Designing a minibinder against a Ligilactobacillus dUTPase

A helical tyrosine, two positions from a tryptophan, marked the site on this target, a dUTPase from Ligilactobacillus. All structures and binding outcomes here came from computer prediction, and none was measured in an experiment.

Target sequence: MDFNRMLGLARQSAFPEMLPAKKITLDEKYSNLVVNVNLSLANLFTKIQAKASKAELLESYCRGMRDFFEMANFKEWAYIMLMTDEDLNQIGQKWKSDSFATVYLIIQQQINKCYFNRQPQALVHAWHMYLKLGLIDLDFDEQEIETQYMKMYDQN

Starting binder: NARILRTLRELLEAFENVDPDDKEELERLLRRAERLLRAVRNDEVMSNITQDIIRAVEKILDMGDDDDAYQEKKEGIFAIVAALKYLIRKARNQ

The predicted pose of the binder on its target:
């Protein structure tokens, strides 16, 4: 997967136009981006529980990836999201989770820890677990993730 | 490209150990990053990441001295360290 390109697309698409009537502080903007990650995670979990099609799960998963990237890009932490081929290979050696609910709770805990405790290391942990969720637990391959992600930006 | 790898590893160790408020050391590291940029100028990915590292150091140098600024400097250095680790892995795989 080309994480540099994917992060770049999220940055360009999230680039704010001037909002007309109400200014949001940088702190409130960041809070909203963190909320978006949690909402996307909850939406994906809801679809997993509803046994949605693989295509619906993949679409929801890629929206969650965008929200992770927007959070990291806003803090100028994009580089903590980058994975080498060796990093992805190590994820591919991990065993499947027994519980999607446990995976959800741990990822959400780490996102909130990143926000409340100002610990970017918690975002790295949440991101690695999110990648593992997709590649191992949901059985997506890298090519279909990248293809679906790029489709979100194909409206040009 | 053993020389580029040595430079990246030296920068990584230096940023891992720098005091976020040590402006003199951060300025020295900035000059070393600028030399790295010249060495990787023909590699679009490595040069873009190195330019972002340079901008991150410049931003830290421009911050104030209060406790909120100190925490923000630490977060910035963490991101610089992550970028250097990525550059090292990329240079080793080329």
């Amino acid at each position: 997967m080309d994480f540099n390109r994917m992060l770049g697309l999220a940055r360009q698409s999230a680039f704010p136009e001037m909002l007309p009537a109400k200014k949001i502080t940088l702190d409130e903007k960041y809070s909203n981006l963190v909320v978006n990650v949690n909402l996307s995670l909850a939406n994906l979990f809801t679809k997993i529980q509803a046994k949605a099609s693989k295509a619906e799960l993949l679409e929801s998963y890629c929206r969650g990836m965008r929200d992770f990237f927007e959070m990291a890009n806003f803090k100028e932490w994009a580089y903590i999201m980058l994975m080498t081929d060796e990093d992805l290979n190590q994820i591919g050696q991990k065993w499947k989770s027994d519980s999607f609910a446990t995976v959800y709770l741990i990822i959400q805990q780490q996102i909130n820890k990143c926000y409340f405790n100002r610990q970017p290391q918690a975002l790295v942990h949440a991101w690695h677990m999110y990648l593992k969720l997709g590649l191992i637990d949901l059985d997506f391959d890298e090519q279909e993730i990248e293809t679906q992600y790029m489709k979100m930006y194909d409206q040009n | 490209n053993a020389r580029i790898l040595r430079t990246l590893r030296e920068l990584l160790e230096a940023f891992e150990n720098v005091d976020p408020d040590d402006k003199e050391e951060l300025e020295r590291l900035l000059r070393r990053a600028e030399r790295l940029l010249r060495a990787v100028r023909n590699d679009e990915v490595m040069s873009n990441i190195t330019q972002d590292i340079i901008r991150a150091v410049e931003k830290i140098l421009d911050m104030g001295d209060d406790d909120d600024a100190y925490q923000e400097k630490k977060e910035g250095i963490f991101a610089i360290v992550a970028a250097l680790k990525y550059l090292i892995r990329k240079a080793r795989n080329q």

The starting binder used its third and fourth helices to cover target W77, Y79 and I80, with charged contacts around them.

1. The first mutant made D68E and F78M in helix 4. Binder D68 had grazed target R118, while F78 lay against target I80, P120, Q121 and V124. The pair was predicted to be beneficial and was kept. M78 touched only target Q119 and P120, but the longer E68 formed a salt bridge with R118, a possible source of the gain.

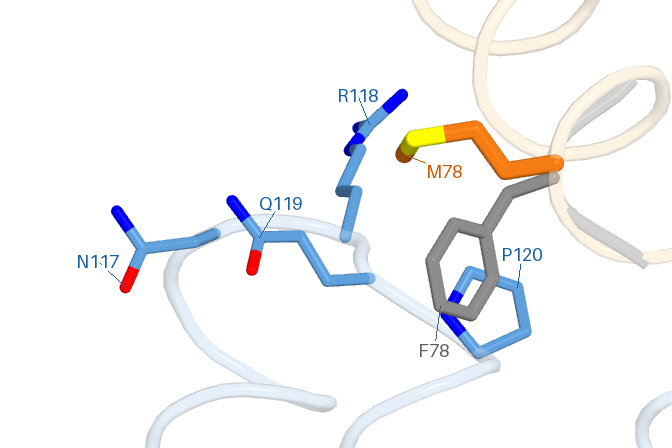
F78M near target R118, Q119 and P120, with the old binder overlaid on the new pose (old side chain gray, new orange, target residues blue). Throughout, dashed lines are the polar contacts of just the one model drawn; a bond that most other predictions lack is treated as absent in the text.

2. Next came E75D and A82G. Binder E75 had paired with target K75 and touched W77, R118 and P120; A82 had rested on target I80. This mutant was expected to bind far less tightly than the best design so far. No reliable pose emerged. Aspartate may have fallen short of its partner, or glycine may have loosened the helix.

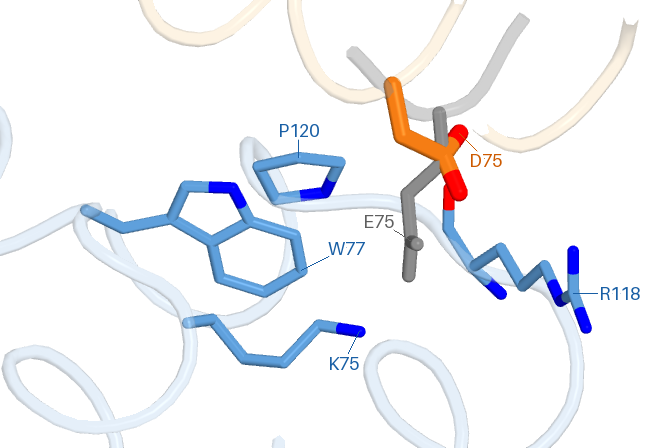
E75D with target K75, W77, R118 and P120.

3. L26H, M78F and Y86W were combined. Binder L26 had no lasting target contact, M78 touched target Q119 and P120, and Y86 lay on target L82, M83 and T84. Together they weakened the predicted interaction and were dropped. F78 regained its original partners and W86 kept the tyrosine's, so the contacts offered no clear explanation.

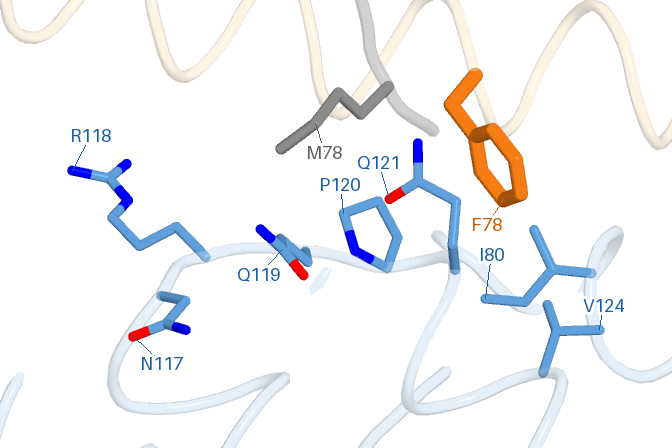
M78F with target I80, P120, Q121 and V124.

4. M78F returned alongside I49V and A79G. Binder I49 had touched target Y79 and L82, M78 target Q119 and P120, and A79 target W77 and P120. Predicted affinity was higher, and all three changes were kept. The pose shifted: V49 stayed on target Y79, F78 reached W77, I80, P120 and Q121, and binder E75 gained a backbone hydrogen bond to W77. Removing the methyl group at binder position 79 may have let the helix settle differently.

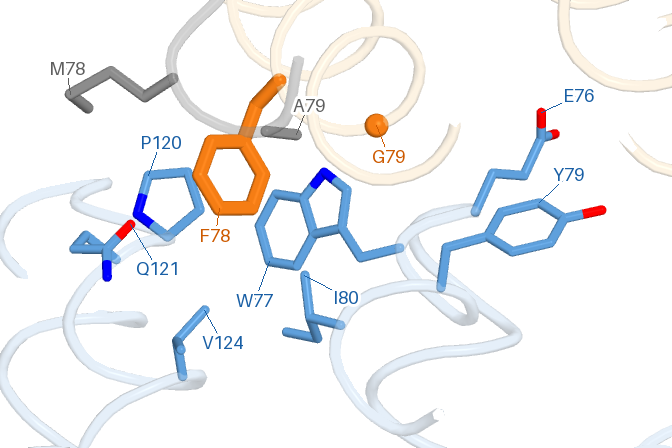
M78F and A79G around target W77, Y79, I80 and P120.

5. This mutant carried R32M, G76L and Y86W. Binder R32 and G76 lacked stable contacts, whereas Y86 hydrogen-bonded to target N4 and touched Y79 and L82. Binding was predicted to be worse, and the changes were discarded. L76 reached target E76, but W86 retained only L82. Both tryptophan mutants had now lost ground, hinting that the larger ring fitted poorly.

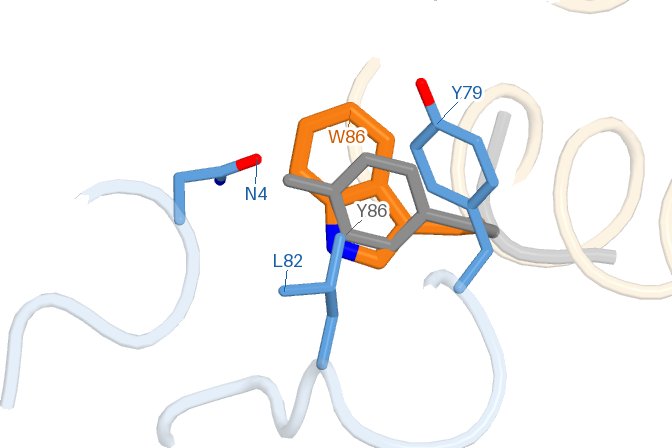
Y86W beside target N4, Y79 and L82.

6. E68Q and Y86R altered binder E68, which paired with target R118, and Y86, which met target N4, Y79 and L82. The predicted effect was strongly detrimental. The model could not place the binder with confidence. Losing a salt bridge and an aromatic ring together may have been too costly.

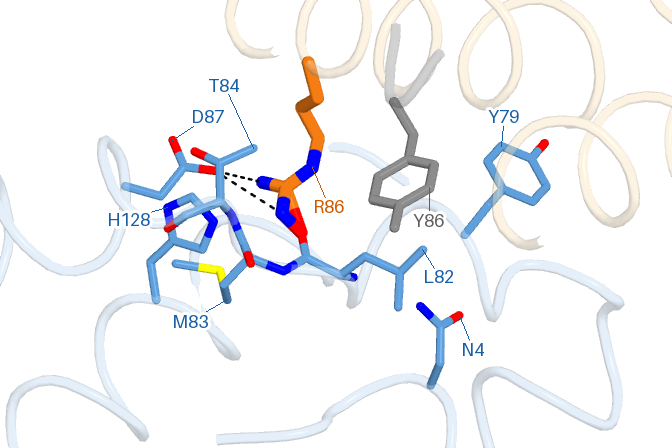
Y86R with target N4, Y79, L82 and D87.

7. N48R, K59H and R89D followed. Binder N48 had brushed target Y79, K59 had paired with target E76, and R89 had engaged target D87, T84 and the L82 backbone. Much looser binding was expected, so none was kept. R48 made only glancing contacts, H59 lost its partner, and D89 touched just T84. Removing two positive charges that faced target acids probably hurt.

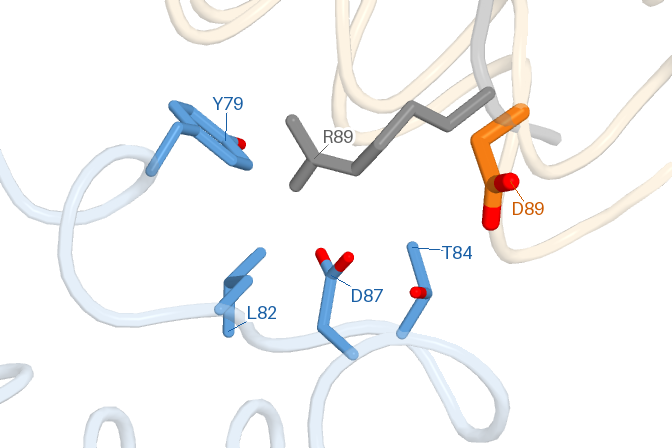
R89D near target L82, T84 and D87.

8. T7A, A56I and D62A changed three binder residues without lasting target contacts. The modelled interaction became stronger, making this the best design so far. Only I56, in helix 3, reached the target, lying against E76. Binder D52 gained a salt bridge to target R11, although R89 lost its polar contacts. The added packing may have helped, but it was not tested alone.

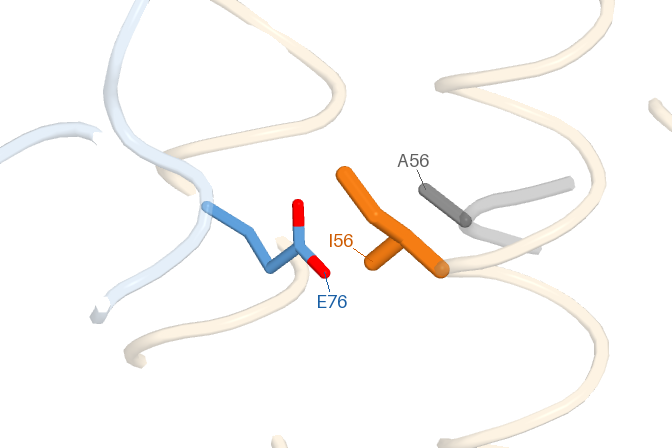
A56I beside target E76.

9. E34R, V57T and E72D came next. Of the old binder residues, only E72 had a steady partner, target K23. Predicted affinity was about the same, and the changes were not adopted. D72 paired with target R118 instead, so one salt bridge may simply have replaced another.

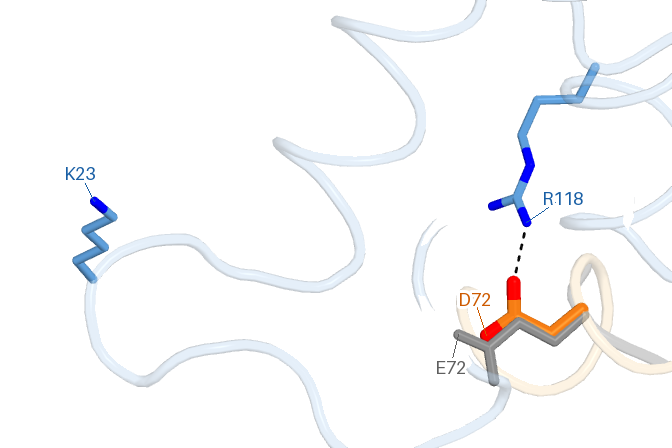
E72D with target K23 and R118.

10. This mutant combined I56L, E68R and E75M. Binder I56 had touched target E76, E68 had paired with target K23 and R118, and E75 with target K75 and R118. It was predicted to bind much worse and was set aside. L56 kept its contact, M75 still held target W77, and R68 found target D27. Those contacts apparently could not replace two acids facing a basic patch.

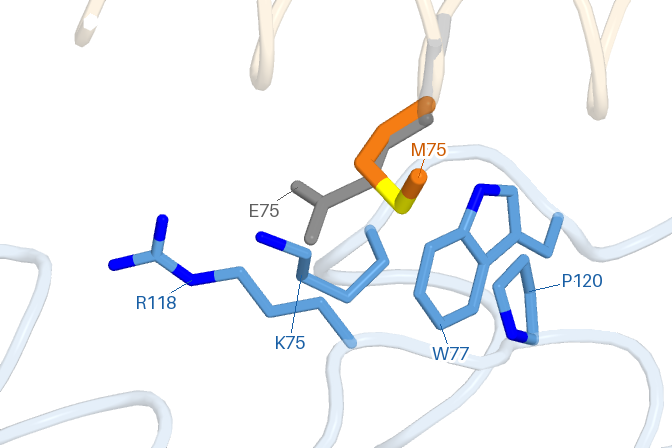
E75M with target K75, W77, R118 and P120.

11. E72K and E75Q replaced binder glutamates paired with target K23, and with target K75 and R118, respectively. The computed verdict was highly detrimental, and neither was retained. K72 had no stable partner, while Q75 hydrogen-bonded to target K75 but formed no salt bridges. Glutamine preserves the shape of glutamate, so lost negative charge was a likely cause.

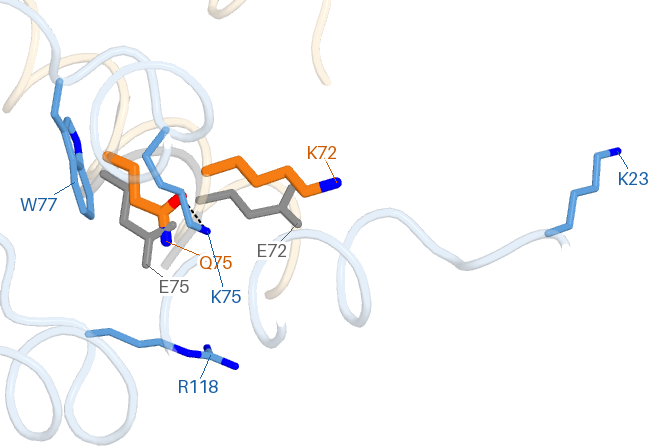
E75Q and E72K near target K23, K75, W77 and R118.

12. R55H and E68Q were tried together. Binder R55 had paired with target E76 while sitting near the like-charged R11; E68 had bridged target K23 and R118. The mutant was expected to bind less tightly and was dropped. H55 managed a hydrogen bond to E76, and Q68 only grazed R118. Neutral polar groups seemed poor substitutes for these ion pairs.

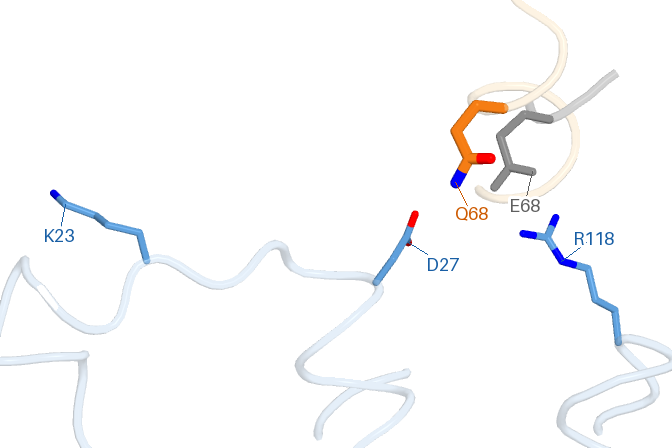
E68Q with target K23, D27 and R118.

13. S47A and G76L altered binder positions in helices 3 and 4 that had no regular target contact. They strengthened the predicted interaction and were carried forward. L76 lay against target E76, and binder R89 recovered its bonds to target L82 and D87. Leucine may have added packing and steadied the helix, which would suggest that its companion changes caused the loss in mutant 5.

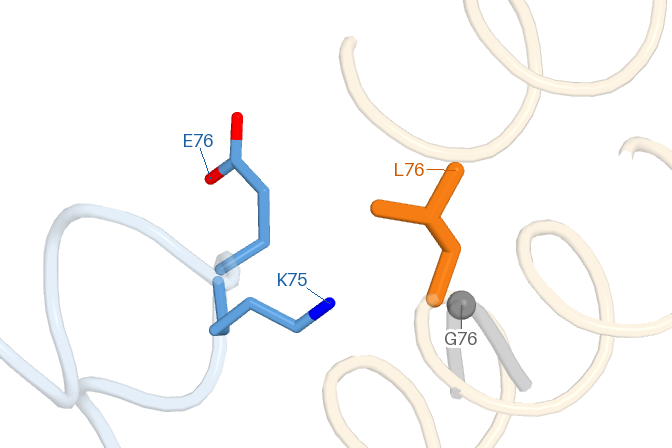
G76L beside target K75 and E76.

14. K59R and L76D changed two binder neighbors of target E76, a salt-bridging lysine and a packing leucine. Computed affinity was lower, so both were discarded. R59 and D76 made only fleeting contacts, and binder F78 came away from target W77. Besides the lost salt bridge, an acid next to E76 may have been repelled.

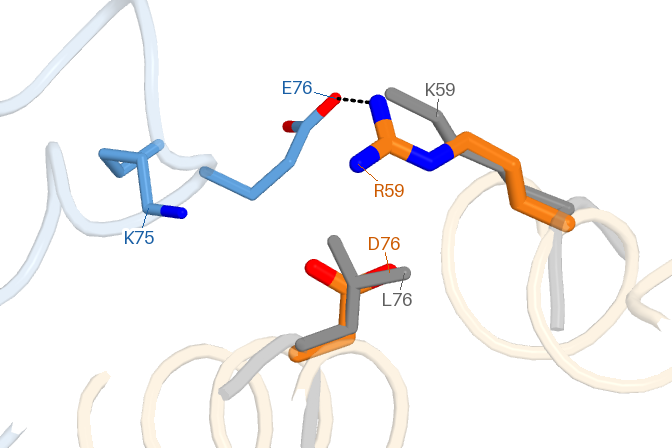
L76D and K59R near target K75 and E76.

15. V45E and E58R changed two helix 3 residues of the binder with no persistent target contacts. Binding was predicted to be about equal, leaving the best design so far in place. E45 gained a hydrogen bond to target N4, perhaps worth little in competition with water, and R58 found no partner.

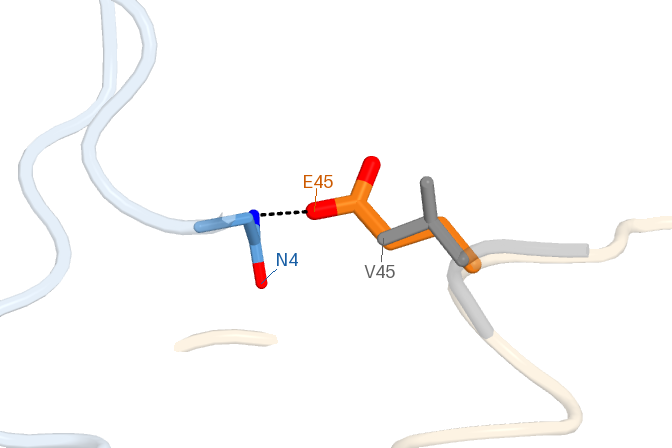
V45E beside target N4.

16. G79K and R89L replaced binder G79, which skimmed target E76 and W77, and R89, which bonded to target D87 and the L82 backbone. The predicted effect was severely detrimental. No dependable pose was found. Lysine probably lacked room, and leucine could not make the arginine's polar bonds.

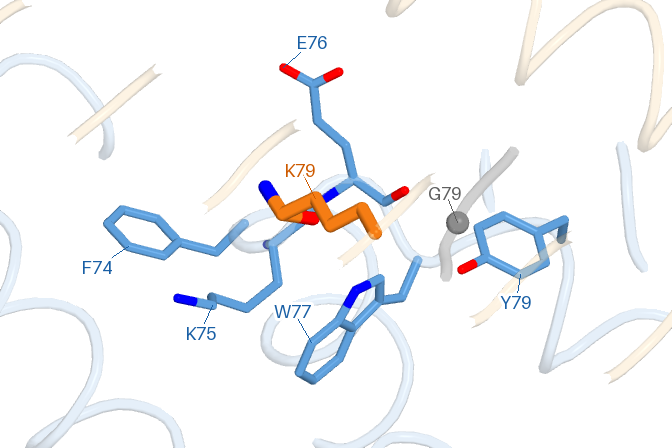
G79K among target F74, K75, E76, W77 and Y79.

Mutant 13 was the best overall, predicted to bind far better than the start, with a confidently modelled interface. It carried T7A, S47A, I49V, A56I, D62A, D68E, G76L and A79G.

Final binder: NARILRALRELLEAFENVDPDDKEELERLLRRAERLLRAVRNDEVMANVTQDIIRIVEKILAMGDDDEAYQEKKELIFGIVAALKYLIRKARNQ

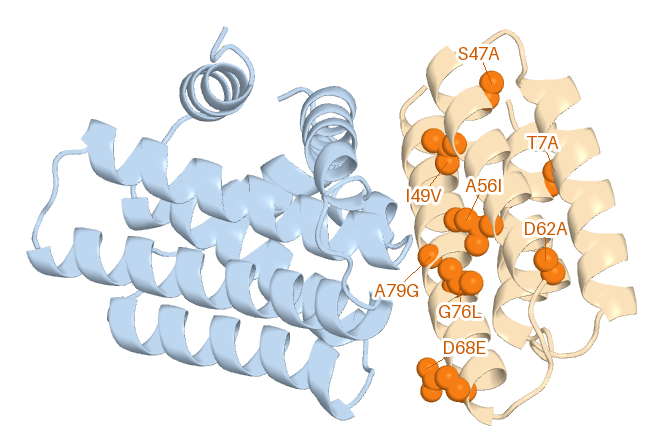
The final complex, with the target pale blue, the binder pale orange and side chains that differ from the start as orange spheres.

For this target, the predictions favored a nonpolar center flanked by matched charges, though changes always came in groups and individual roles remain inferred. Binder F78 covered target W77, I80, P120, Q121 and V124, with little bulk beside it at G79. Binder V49, D52, A82 and A83 surrounded target Y79, and Y86 offered a ring to target L82 and a hydrogen bond to N4. Binder glutamates at 68 and 75 suited target R118 and K75. Target E76 was best met by binder R55 and K59, with aliphatic I56 and L76 alongside, and target D87 by binder R89. The predictions argued against neutralizing or reversing those charges, placing an acid at binder position 76, crowding position 79, or exchanging Y86 for tryptophan or arginine.